The target is RapZ C-terminal domain-containing protein, a bacterial protein whose sequence here may be only one domain of the whole. The binder is a 93-residue helical minibinder. All structures and outcomes below are computed by a prediction model; no experiment has tested them.

Target sequence: MNVKILSFGFKNGIPPEADLVLDVRFMPNPYYEPQLRPLDGRDPAVSAFVLDRPEARAFLDQTLGYLGFLVPWHESGGRLQLTVALGCTGGRHRSVAVAEALHRRLLGEGWKAHLSHRDLS
Starting binder sequence: SKEDEEVEEFLYFLLDDLFYQVMGSPAMIELKEEAKKSNIDSEKVVEKHLKEHLKIVLKEAKDERLKKMLKEAVEKHPKIALKAMQKLLKRIV

Predicted starting complex, target first:
Amino acid sequence: MNVKILSFGFKNGIPPEADLVLDVRFMPNPYYEPQLRPLDGRDPAVSAFVLDRPEARAFLDQTLGYLGFLVPWHESGGRLQLTVALGCTGGRHRSVAVAEALHRRLLGEGWKAHLSHRDLS
Amino acid sequence: SKEDEEVEEFLYFLLDDLFYQVMGSPAMIELKEEAKKSNIDSEKVVEKHLKEHLKIVLKEAKDERLKKMLKEAVEKHPKIALKAMQKLLKRIV
């Protein structure tokens, strides 16, 4: 089964294809740091700002644990894809950084996973 | 202009982030319900909601840095703040 990781911005609407919507706006917003504002969540500086925190590590660990429970049940029922959408306000910083990290963790654990950043242009 | 679009985005982020911090409070729930009954295409209606949003956020939110930034940005750019508020209302209503 494929796990599609999708980042988005709430300002542009929740993706209708999302099976799970995870709101990461509880994380500090890089948008208010002038040096980070023009970058996106793929940049190492933005990634570090968002992810180098206990709450971000806990979020990733718990999300992986939940998917580890959930995905086998859907797969046994014949499901071919599960779309996990991660949202922040603009869809450029926090959701992108978290989606990149979640995708890497899933691949590192042997999952079939694809990544898309809906609101990056 | 490009500068106006950047200011509008900045105001939208401030309004939305502070709305997110207090969106479960009775005052903000009441404002959201009132907005649903309103013509949010009307500038006068949006202006009323912006003033009430500011009052609620300044009283109830704990993020003093963002509250200060929002106050200053709305004071400096009142027309652009209305555009940002309308955009927020269209999303949450």

The starting design lays helix 1 across the target, with helices 4 and 5 in support. On helix 1, Phe10 and Phe13 pack on the target's Tyr31 and Tyr32, Leu14 packs on target Tyr32, and Asp17 hydrogen-bonds to target Asn29, Tyr32 and Thr89. Glu9 forms a salt bridge with target Lys11, Tyr12 packs on that same lysine, and Tyr20 rests against target Asp23 and Arg25. From helix 4, Arg65 pairs with target Glu33 and Leu66 packs on target Tyr32. From helix 5, Arg91 packs on target Lys11 but sits near the like-charged target Arg25.

Each mutant below is built on the incumbent, the best design so far, and is compared with it.

Mutant 1: positions 10, 14 and 16

What happens when helix 1 takes Phe10→Tyr, Leu14→Glu and Asp16→Glu together?

Result: The trio is predicted to destabilize the complex strongly, and the incumbent stays. Phe10 packs on target Tyr31, Tyr32 and Arg37, Leu14 packs on target Tyr32, and Asp16 only grazes target Arg25 and Thr89. The model finds no reliable placement for the mutant, so its new contacts are unknown. A likely contributor is Glu14, which puts a charge where a greasy side chain meets an aromatic ring.

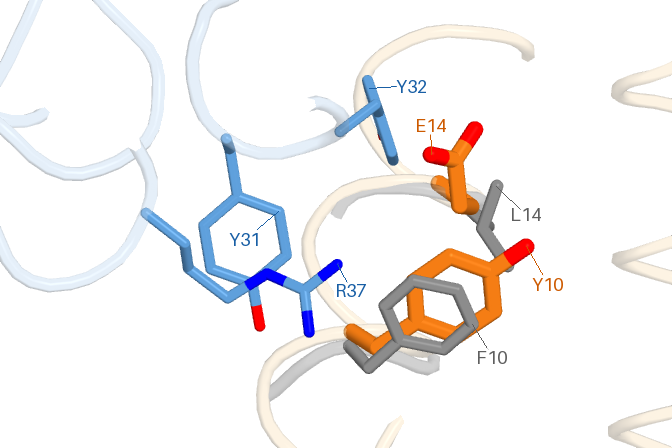
Phe10→Tyr and Leu14→Glu laid onto the earlier pose, with the old side chains gray, the new ones orange, and target Tyr31, Tyr32 and Arg37 blue. In every panel, a dashed line is a polar contact in that particular model; the discussion ignores those that don't recur across predictions.

Mutant 2: positions 13, 17 and 91

Can the binder take more acid, through Phe13→Glu and Asp17→Glu on helix 1 and Arg91→Glu on helix 5?

Result: Predicted binding is greatly reduced, so none of the three is kept. Phe13 packs on target Tyr31, Tyr32, Thr89 and Gly90, Asp17 hydrogen-bonds to target Asn29, Tyr32 and Thr89, and Arg91 packs on target Lys11. No dependable pose replaces these contacts. Glu17 keeps the charge of Asp17 but is longer, so size may matter there; the contacts do not show which substitution does the damage.

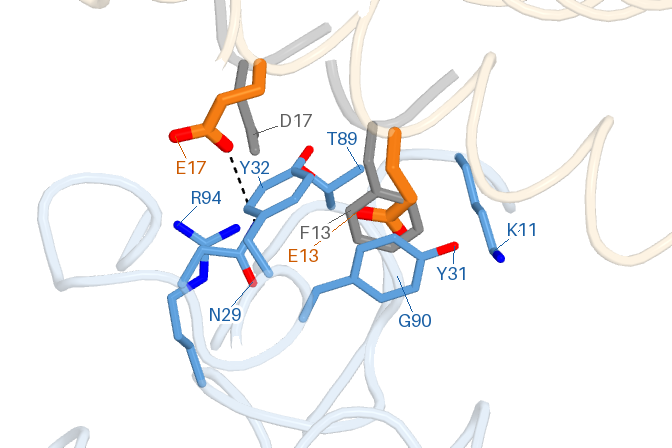
Phe13→Glu and Asp17→Glu near target Asn29, Tyr31, Tyr32, Thr89 and Arg94.

Mutant 3: positions 9, 13 and 20

How does helix 1 respond to Glu9→Arg, Phe13→His and Tyr20→Arg?

Result: Predicted binding is essentially unchanged, and the incumbent is retained. Arg9 gives up the salt bridge to target Lys11, while Arg20 packs on target Arg25 despite their like charges. His13 still packs on target Tyr31, Tyr32 and Thr89 and adds a hydrogen bond to target Asn29. Elsewhere, Met69 gains packing on target Tyr32, but Phe10 loses its backbone hydrogen bond to target Tyr31. Gains and losses may roughly cancel.

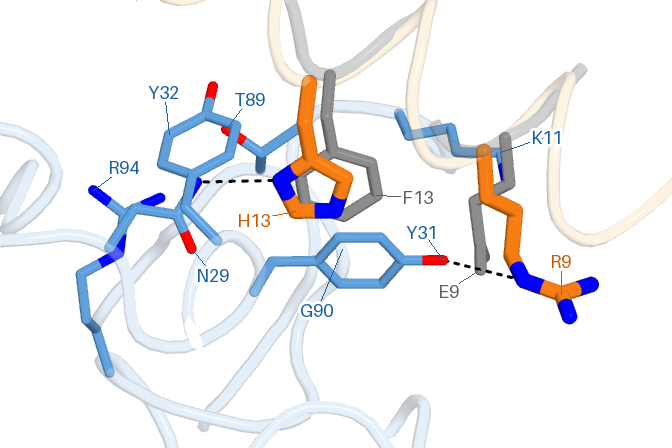
Phe13→His and Glu9→Arg beside target Lys11, Asn29, Tyr31, Tyr32 and Thr89.

Mutant 4: positions 13, 65 and 66

What if helix 1 carries Phe13→Trp while helix 4 takes Arg65→Ser and Leu66→Gln?

Result: This mutant is predicted to destabilize the complex by a wide margin, and the incumbent is unchanged. Arg65 hydrogen-bonds to the backbone of target Tyr32 and forms a salt bridge with target Glu33, while Leu66 packs on target Tyr32. The mutant's own contacts cannot be read with confidence. Ser65 has no charge to offer target Glu33, which probably contributes, though Trp13 and Gln66 are not ruled out.

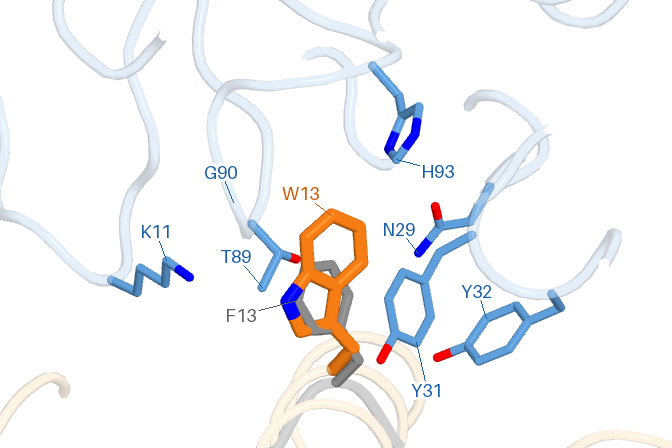
Phe13→Trp near target Tyr31, Tyr32, Thr89 and Gly90.

Mutant 5: positions 12, 13 and 20

Do Tyr12→Phe, Phe13→Glu and Tyr20→Leu suit helix 1?

Result: Predicted binding is greatly improved, and all three substitutions carry forward in the new incumbent. Phe12 keeps its packing on target Lys11 and adds target Thr89. Glu13 still packs on target Tyr31, Tyr32 and Thr89, and gains a hydrogen bond to target Asn29 and a salt bridge with target Arg94. Leu20 keeps target Arg25 but leaves target Asp23. The new charge pairing plausibly helps, but the three changes are not separated. Since Glu13 also appears in mutant 2, its neighbors clearly matter.

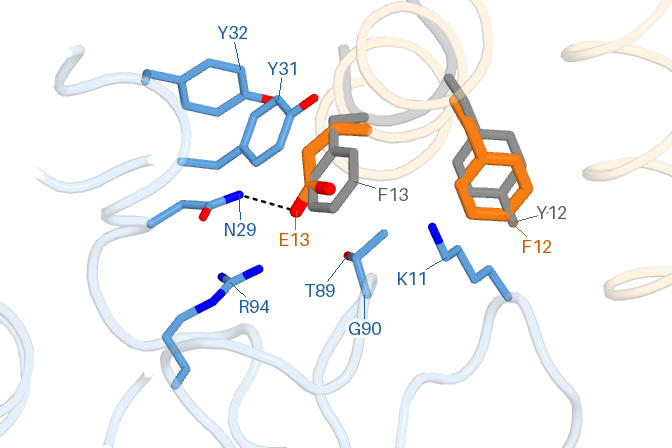
Phe13→Glu and Tyr12→Phe beside target Lys11, Asn29, Tyr31, Thr89 and Arg94.

Mutant 6: positions 13, 16 and 91

Can charges be reversed with Glu13→Arg and Asp16→Arg on helix 1 and Arg91→Glu on helix 5?

Result: The reversal is predicted to destabilize the complex severely, and it is dropped. In the incumbent, Glu13 pairs with target Arg94, Asp16 pairs with target Arg25, and Arg91 hydrogen-bonds to the backbone of target Lys11. The mutant has no trustworthy pose. The likeliest problem is repulsion, with new arginines facing target arginines.

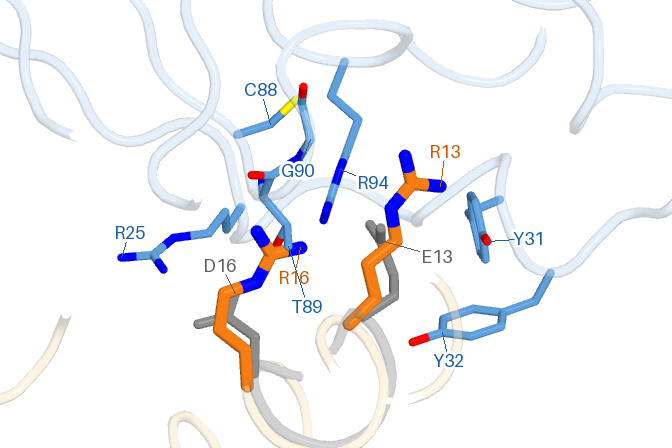
Glu13→Arg and Asp16→Arg laid onto the earlier pose, near target Arg25, Tyr31, Tyr32, Thr89 and Arg94.

Mutant 7: positions 87 and 91

Does helix 5 need its positive charges, or will Lys87→Ser and Arg91→Gln do?

Result: Predicted binding is reduced, so both original residues remain. Lys87 has only a marginal contact with target Lys11 and Asn12, and Ser87 has no lasting one. Gln91 packs on target Phe10 but loses the hydrogen bond to the backbone of target Lys11 and the packing on target Gly13. Glu9 also loses its salt bridge to target Lys11. Gln is shorter than Arg, which may explain the lost hydrogen bond.

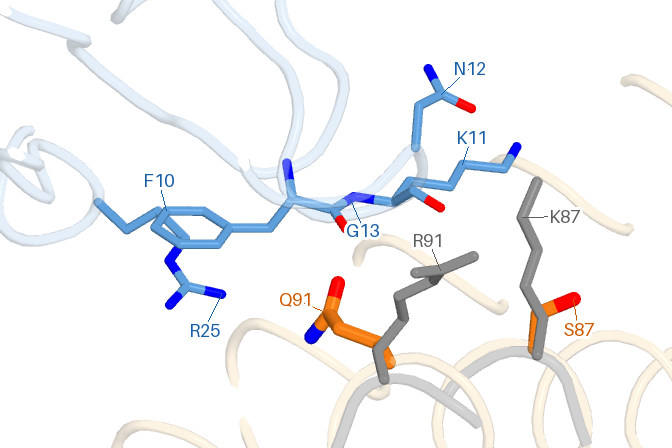
Arg91→Gln and Lys87→Ser near target Phe10, Lys11, Asn12, Gly13 and Arg25.

Mutant 8: positions 10 and 13

What do Phe10→Tyr and Glu13→Lys do together on helix 1?

Result: The pair is predicted to destabilize the complex strongly, and the incumbent holds. Phe10 packs on target Tyr31 and Arg37, and Glu13 pairs with target Arg94; neither contact can be traced in the mutant, whose pose is uncertain. Lys13 would bring a positive charge toward target Arg94, a probable source of strain. Tyr10 may also contribute.

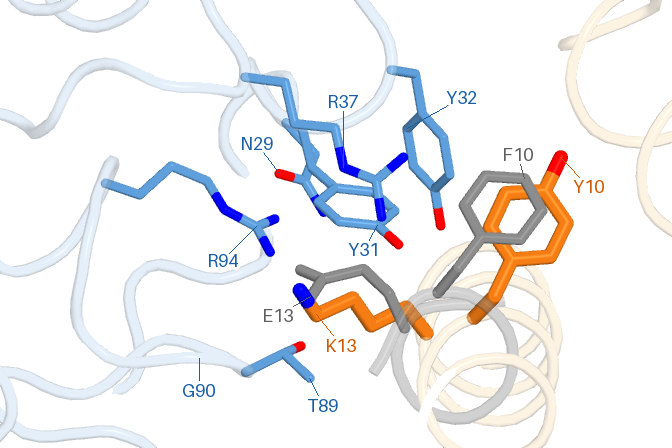
Glu13→Lys and Phe10→Tyr beside target Asn29, Tyr31, Tyr32, Arg37 and Arg94.

Mutant 9: positions 9 and 12

Can the acid move along helix 1, with Glu9→Leu and Phe12→Asp?

Result: The answer is a reduction in predicted binding, and the swap is not adopted. Asp12 does form a salt bridge with target Lys11, but Leu9 loses the one Glu9 made and has only slight contact there. Packing of residue 12 on target Thr89 disappears, as does Phe10's backbone hydrogen bond to target Tyr31. The exchange seems to relocate a charge pair at the expense of greasy contact.

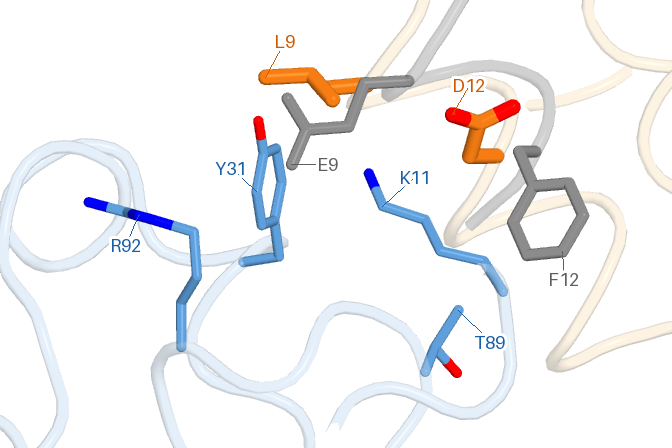
Glu9→Leu and Phe12→Asp near target Lys11, Tyr31 and Thr89.

Mutant 10: positions 14, 16 and 20

How does helix 1 tolerate Leu14→Phe, Asp16→Gly and Leu20→Tyr?

Result: A large loss of predicted binding follows, and the incumbent stands. Leu14 packs on target Tyr32, Leu20 packs on target Arg25, and Asp16 makes a salt bridge with target Arg25 and a hydrogen bond to target Thr89. The mutant's arrangement is unresolved. Gly16 has no side chain to replace the acid, a likely part of the cost.

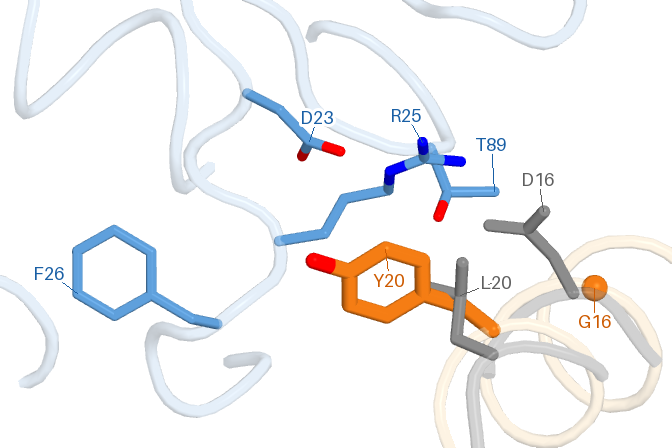
Leu20→Tyr and Asp16→Gly near target Asp23, Arg25, Phe26 and Thr89.

Mutant 11: positions 12, 13 and 17

Would a less acidic helix 1 work, with Phe12→Tyr, Glu13→Val and Asp17→Leu?

Result: These substitutions are predicted to destabilize the complex heavily, and none is kept. Glu13 bonds to target Asn29 and Arg94, while Asp17 hydrogen-bonds to target Asn29 and Tyr32. No firm pose emerges for the mutant. The side chains of Val13 and Leu17 can form neither salt bridges nor hydrogen bonds, which probably hurts; the effect of Tyr12 is hidden.

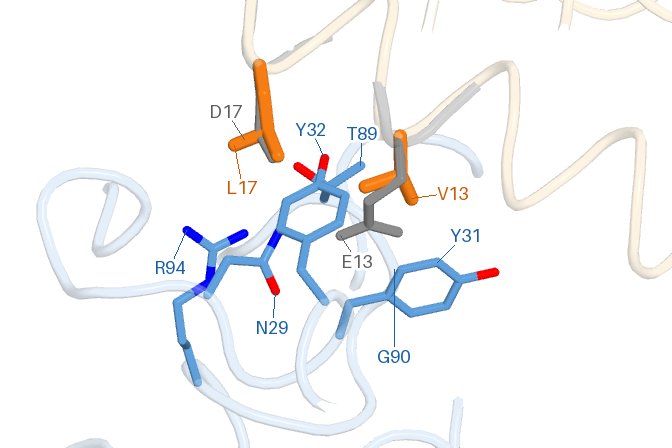
Glu13→Val and Asp17→Leu laid onto the earlier pose, near target Asn29, Tyr31, Tyr32, Thr89 and Arg94.

Mutant 12: positions 13, 14 and 16

What follows from Glu13→His, Leu14→Val and Asp16→Trp on helix 1?

Result: Predicted binding is greatly reduced, leaving the incumbent in place. His13 keeps its packing but loses target Asn29 and the salt bridge to target Arg94. Trp16 packs on target Phe10, Lys11 and Thr89, yet gives up the salt bridge to target Arg25. Val14 keeps both Leu14 contacts with target Tyr32. The loss of two acids facing target arginines is the likely reason.

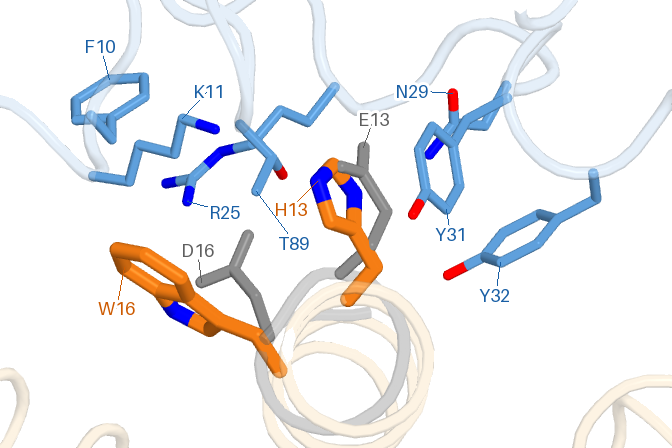
Glu13→His and Asp16→Trp beside target Phe10, Lys11, Arg25, Asn29 and Thr89.

Mutant 13: positions 10 and 14

Can helix 1 accept Phe10→Leu with Leu14→Lys?

Result: The complex is predicted to be strongly destabilized, and both substitutions are discarded. Leu10 still packs on target Tyr31 and Arg37 but loses the backbone hydrogen bond to target Tyr31. Lys14 keeps its contacts with target Tyr32, while Arg65 loses its hydrogen bond to that residue's backbone. A charge in a greasy spot may be unfavorable, but the contacts do not fully explain so large a drop.

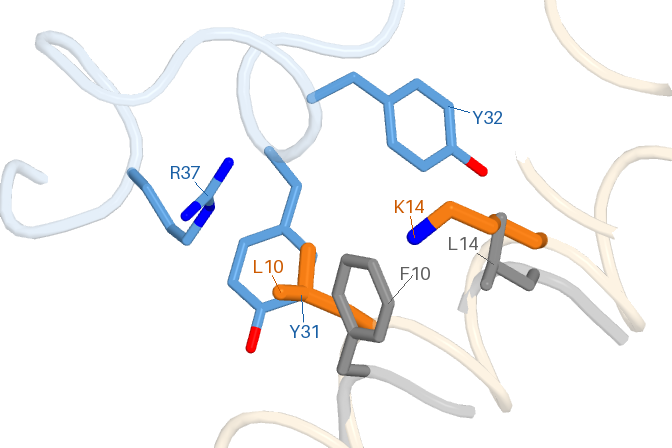
Phe10→Leu and Leu14→Lys near target Tyr31, Tyr32 and Arg37.

Mutant 14: positions 9 and 12

Does Glu9→Met work if Phe12→Glu supplies an acid nearby on helix 1?

Result: Predicted binding is reduced, and the incumbent remains. Glu12 forms a salt bridge with target Lys11, replacing the one lost at position 9, where Met9 makes only faint contact. Phe12's packing on target Thr89 is gone. As in mutant 9, moving the acid seems to sacrifice useful greasy contact.

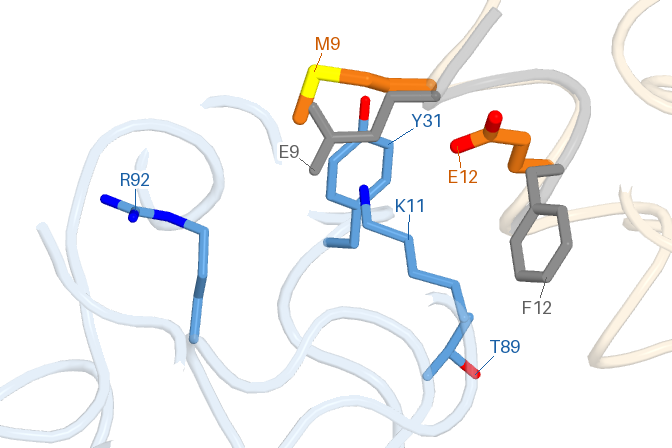
Glu9→Met and Phe12→Glu beside target Lys11, Tyr31 and Thr89.

Mutant 15: positions 9, 20 and 91

What happens with Glu9→Val and Leu20→Ile on helix 1 and Arg91→Tyr on helix 5?

Result: This combination is predicted to destabilize the complex, so it goes no further. Val9 packs on target Tyr31 but cannot pair with target Lys11. Ile20 keeps its packing on target Arg25. Tyr91 packs on target Phe10 and hydrogen-bonds to target Arg25, but loses the bond to the backbone of target Lys11. Asp17 gains a salt bridge with target Arg94, evidently not enough to compensate for the losses.

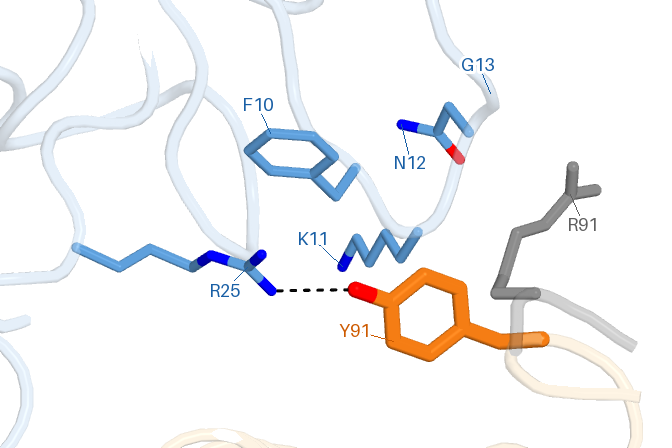
Arg91→Tyr near target Phe10, Lys11, Asn12, Gly13 and Arg25.

Mutant 16: positions 9 and 10

Can helix 1 take a shorter acid and a non-aromatic side chain, through Glu9→Asp and Phe10→Met?

Result: Predicted binding is improved, and both substitutions enter the new incumbent. Asp9 retains the salt bridge with target Lys11. Met10 keeps its backbone hydrogen bond to, and packing on, target Tyr31, but leaves target Arg37. Leu14 loses its backbone hydrogen bond to target Tyr32. Key contacts survive, but nothing in them explains the gain.

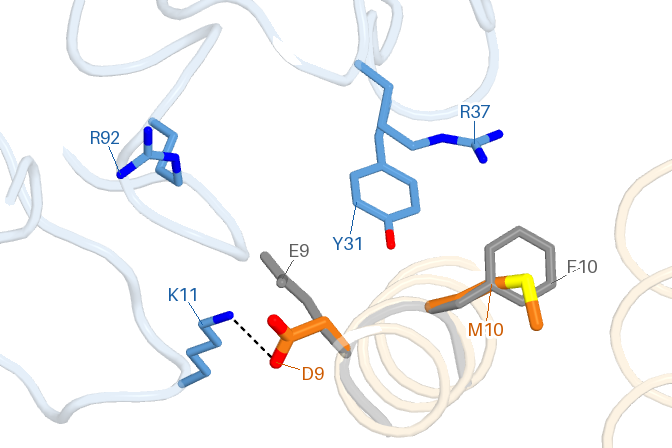
Phe10→Met and Glu9→Asp near target Lys11, Tyr31 and Arg37.

Mutant 17: positions 13, 16 and 87

Is acid length important in Glu13→Asp and Asp16→Glu on helix 1, combined with Lys87→Leu on helix 5?

Result: Predicted binding is greatly reduced, and the incumbent is kept. Asp13 holds target Asn29 and Tyr32 but loses the salt bridge to target Arg94 and the packing on target Tyr31 and Thr89. Glu16 preserves every Asp16 contact. Leu87 loses its hold on target Lys11. Asp13 is probably too short to reach target Arg94, though Leu87 may share the blame.

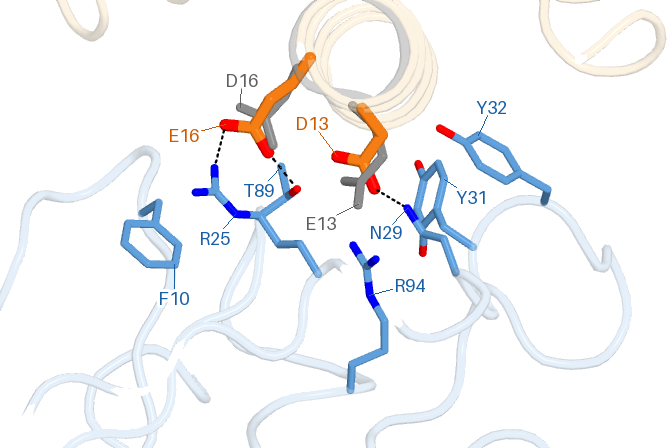
Glu13→Asp and Asp16→Glu beside target Arg25, Asn29, Tyr31, Thr89 and Arg94.

The overall best is mutant 16, which combines Glu9→Asp, Phe10→Met, Tyr12→Phe, Phe13→Glu and Tyr20→Leu. It is predicted to bind far better than the starting design, with a confidently modelled interface.

Final binder sequence: SKEDEEVEDMLFELLDDLFLQVMGSPAMIELKEEAKKSNIDSEKVVEKHLKEHLKIVLKEAKDERLKKMLKEAVEKHPKIALKAMQKLLKRIV

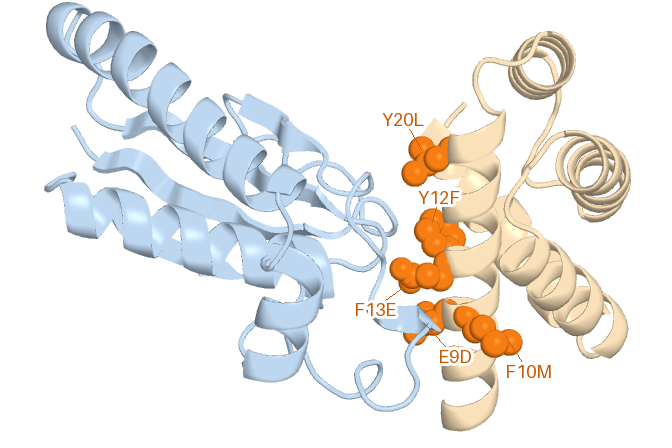
The whole final complex, with the target pale blue, the binder pale orange, and the side chains that differ from the start shown as orange spheres.

What this target wants from a binder

The predictions favor a helix that sets acids against the target's basic residues and greasy side chains against its tyrosines. Position 9 favors a short acid facing target Lys11. Position 13 favors Glu, which reaches target Arg94 and Asn29; basic, greasy and shorter acidic replacements all appear in weaker mutants. Asp16 and Asp17 look best left alone, although no trial isolates either.

Positions 10, 12, 14 and 20 favor greasy side chains: Met, Phe, Leu and Leu. Acid at position 12 is a poor trade even when it pairs with target Lys11, and a charge at position 14 appears only in much weaker mutants. On helix 4, Arg65 and Leu66 seem worth keeping, on the evidence of one combined trial. On helix 5, Arg91 is favored over Glu, Gln and Tyr, and Lys87 over Ser and Leu, again only in combinations.

Above all, avoid placing positive charge opposite target Arg25 and Arg94, and avoid giving up an existing salt bridge for packing alone.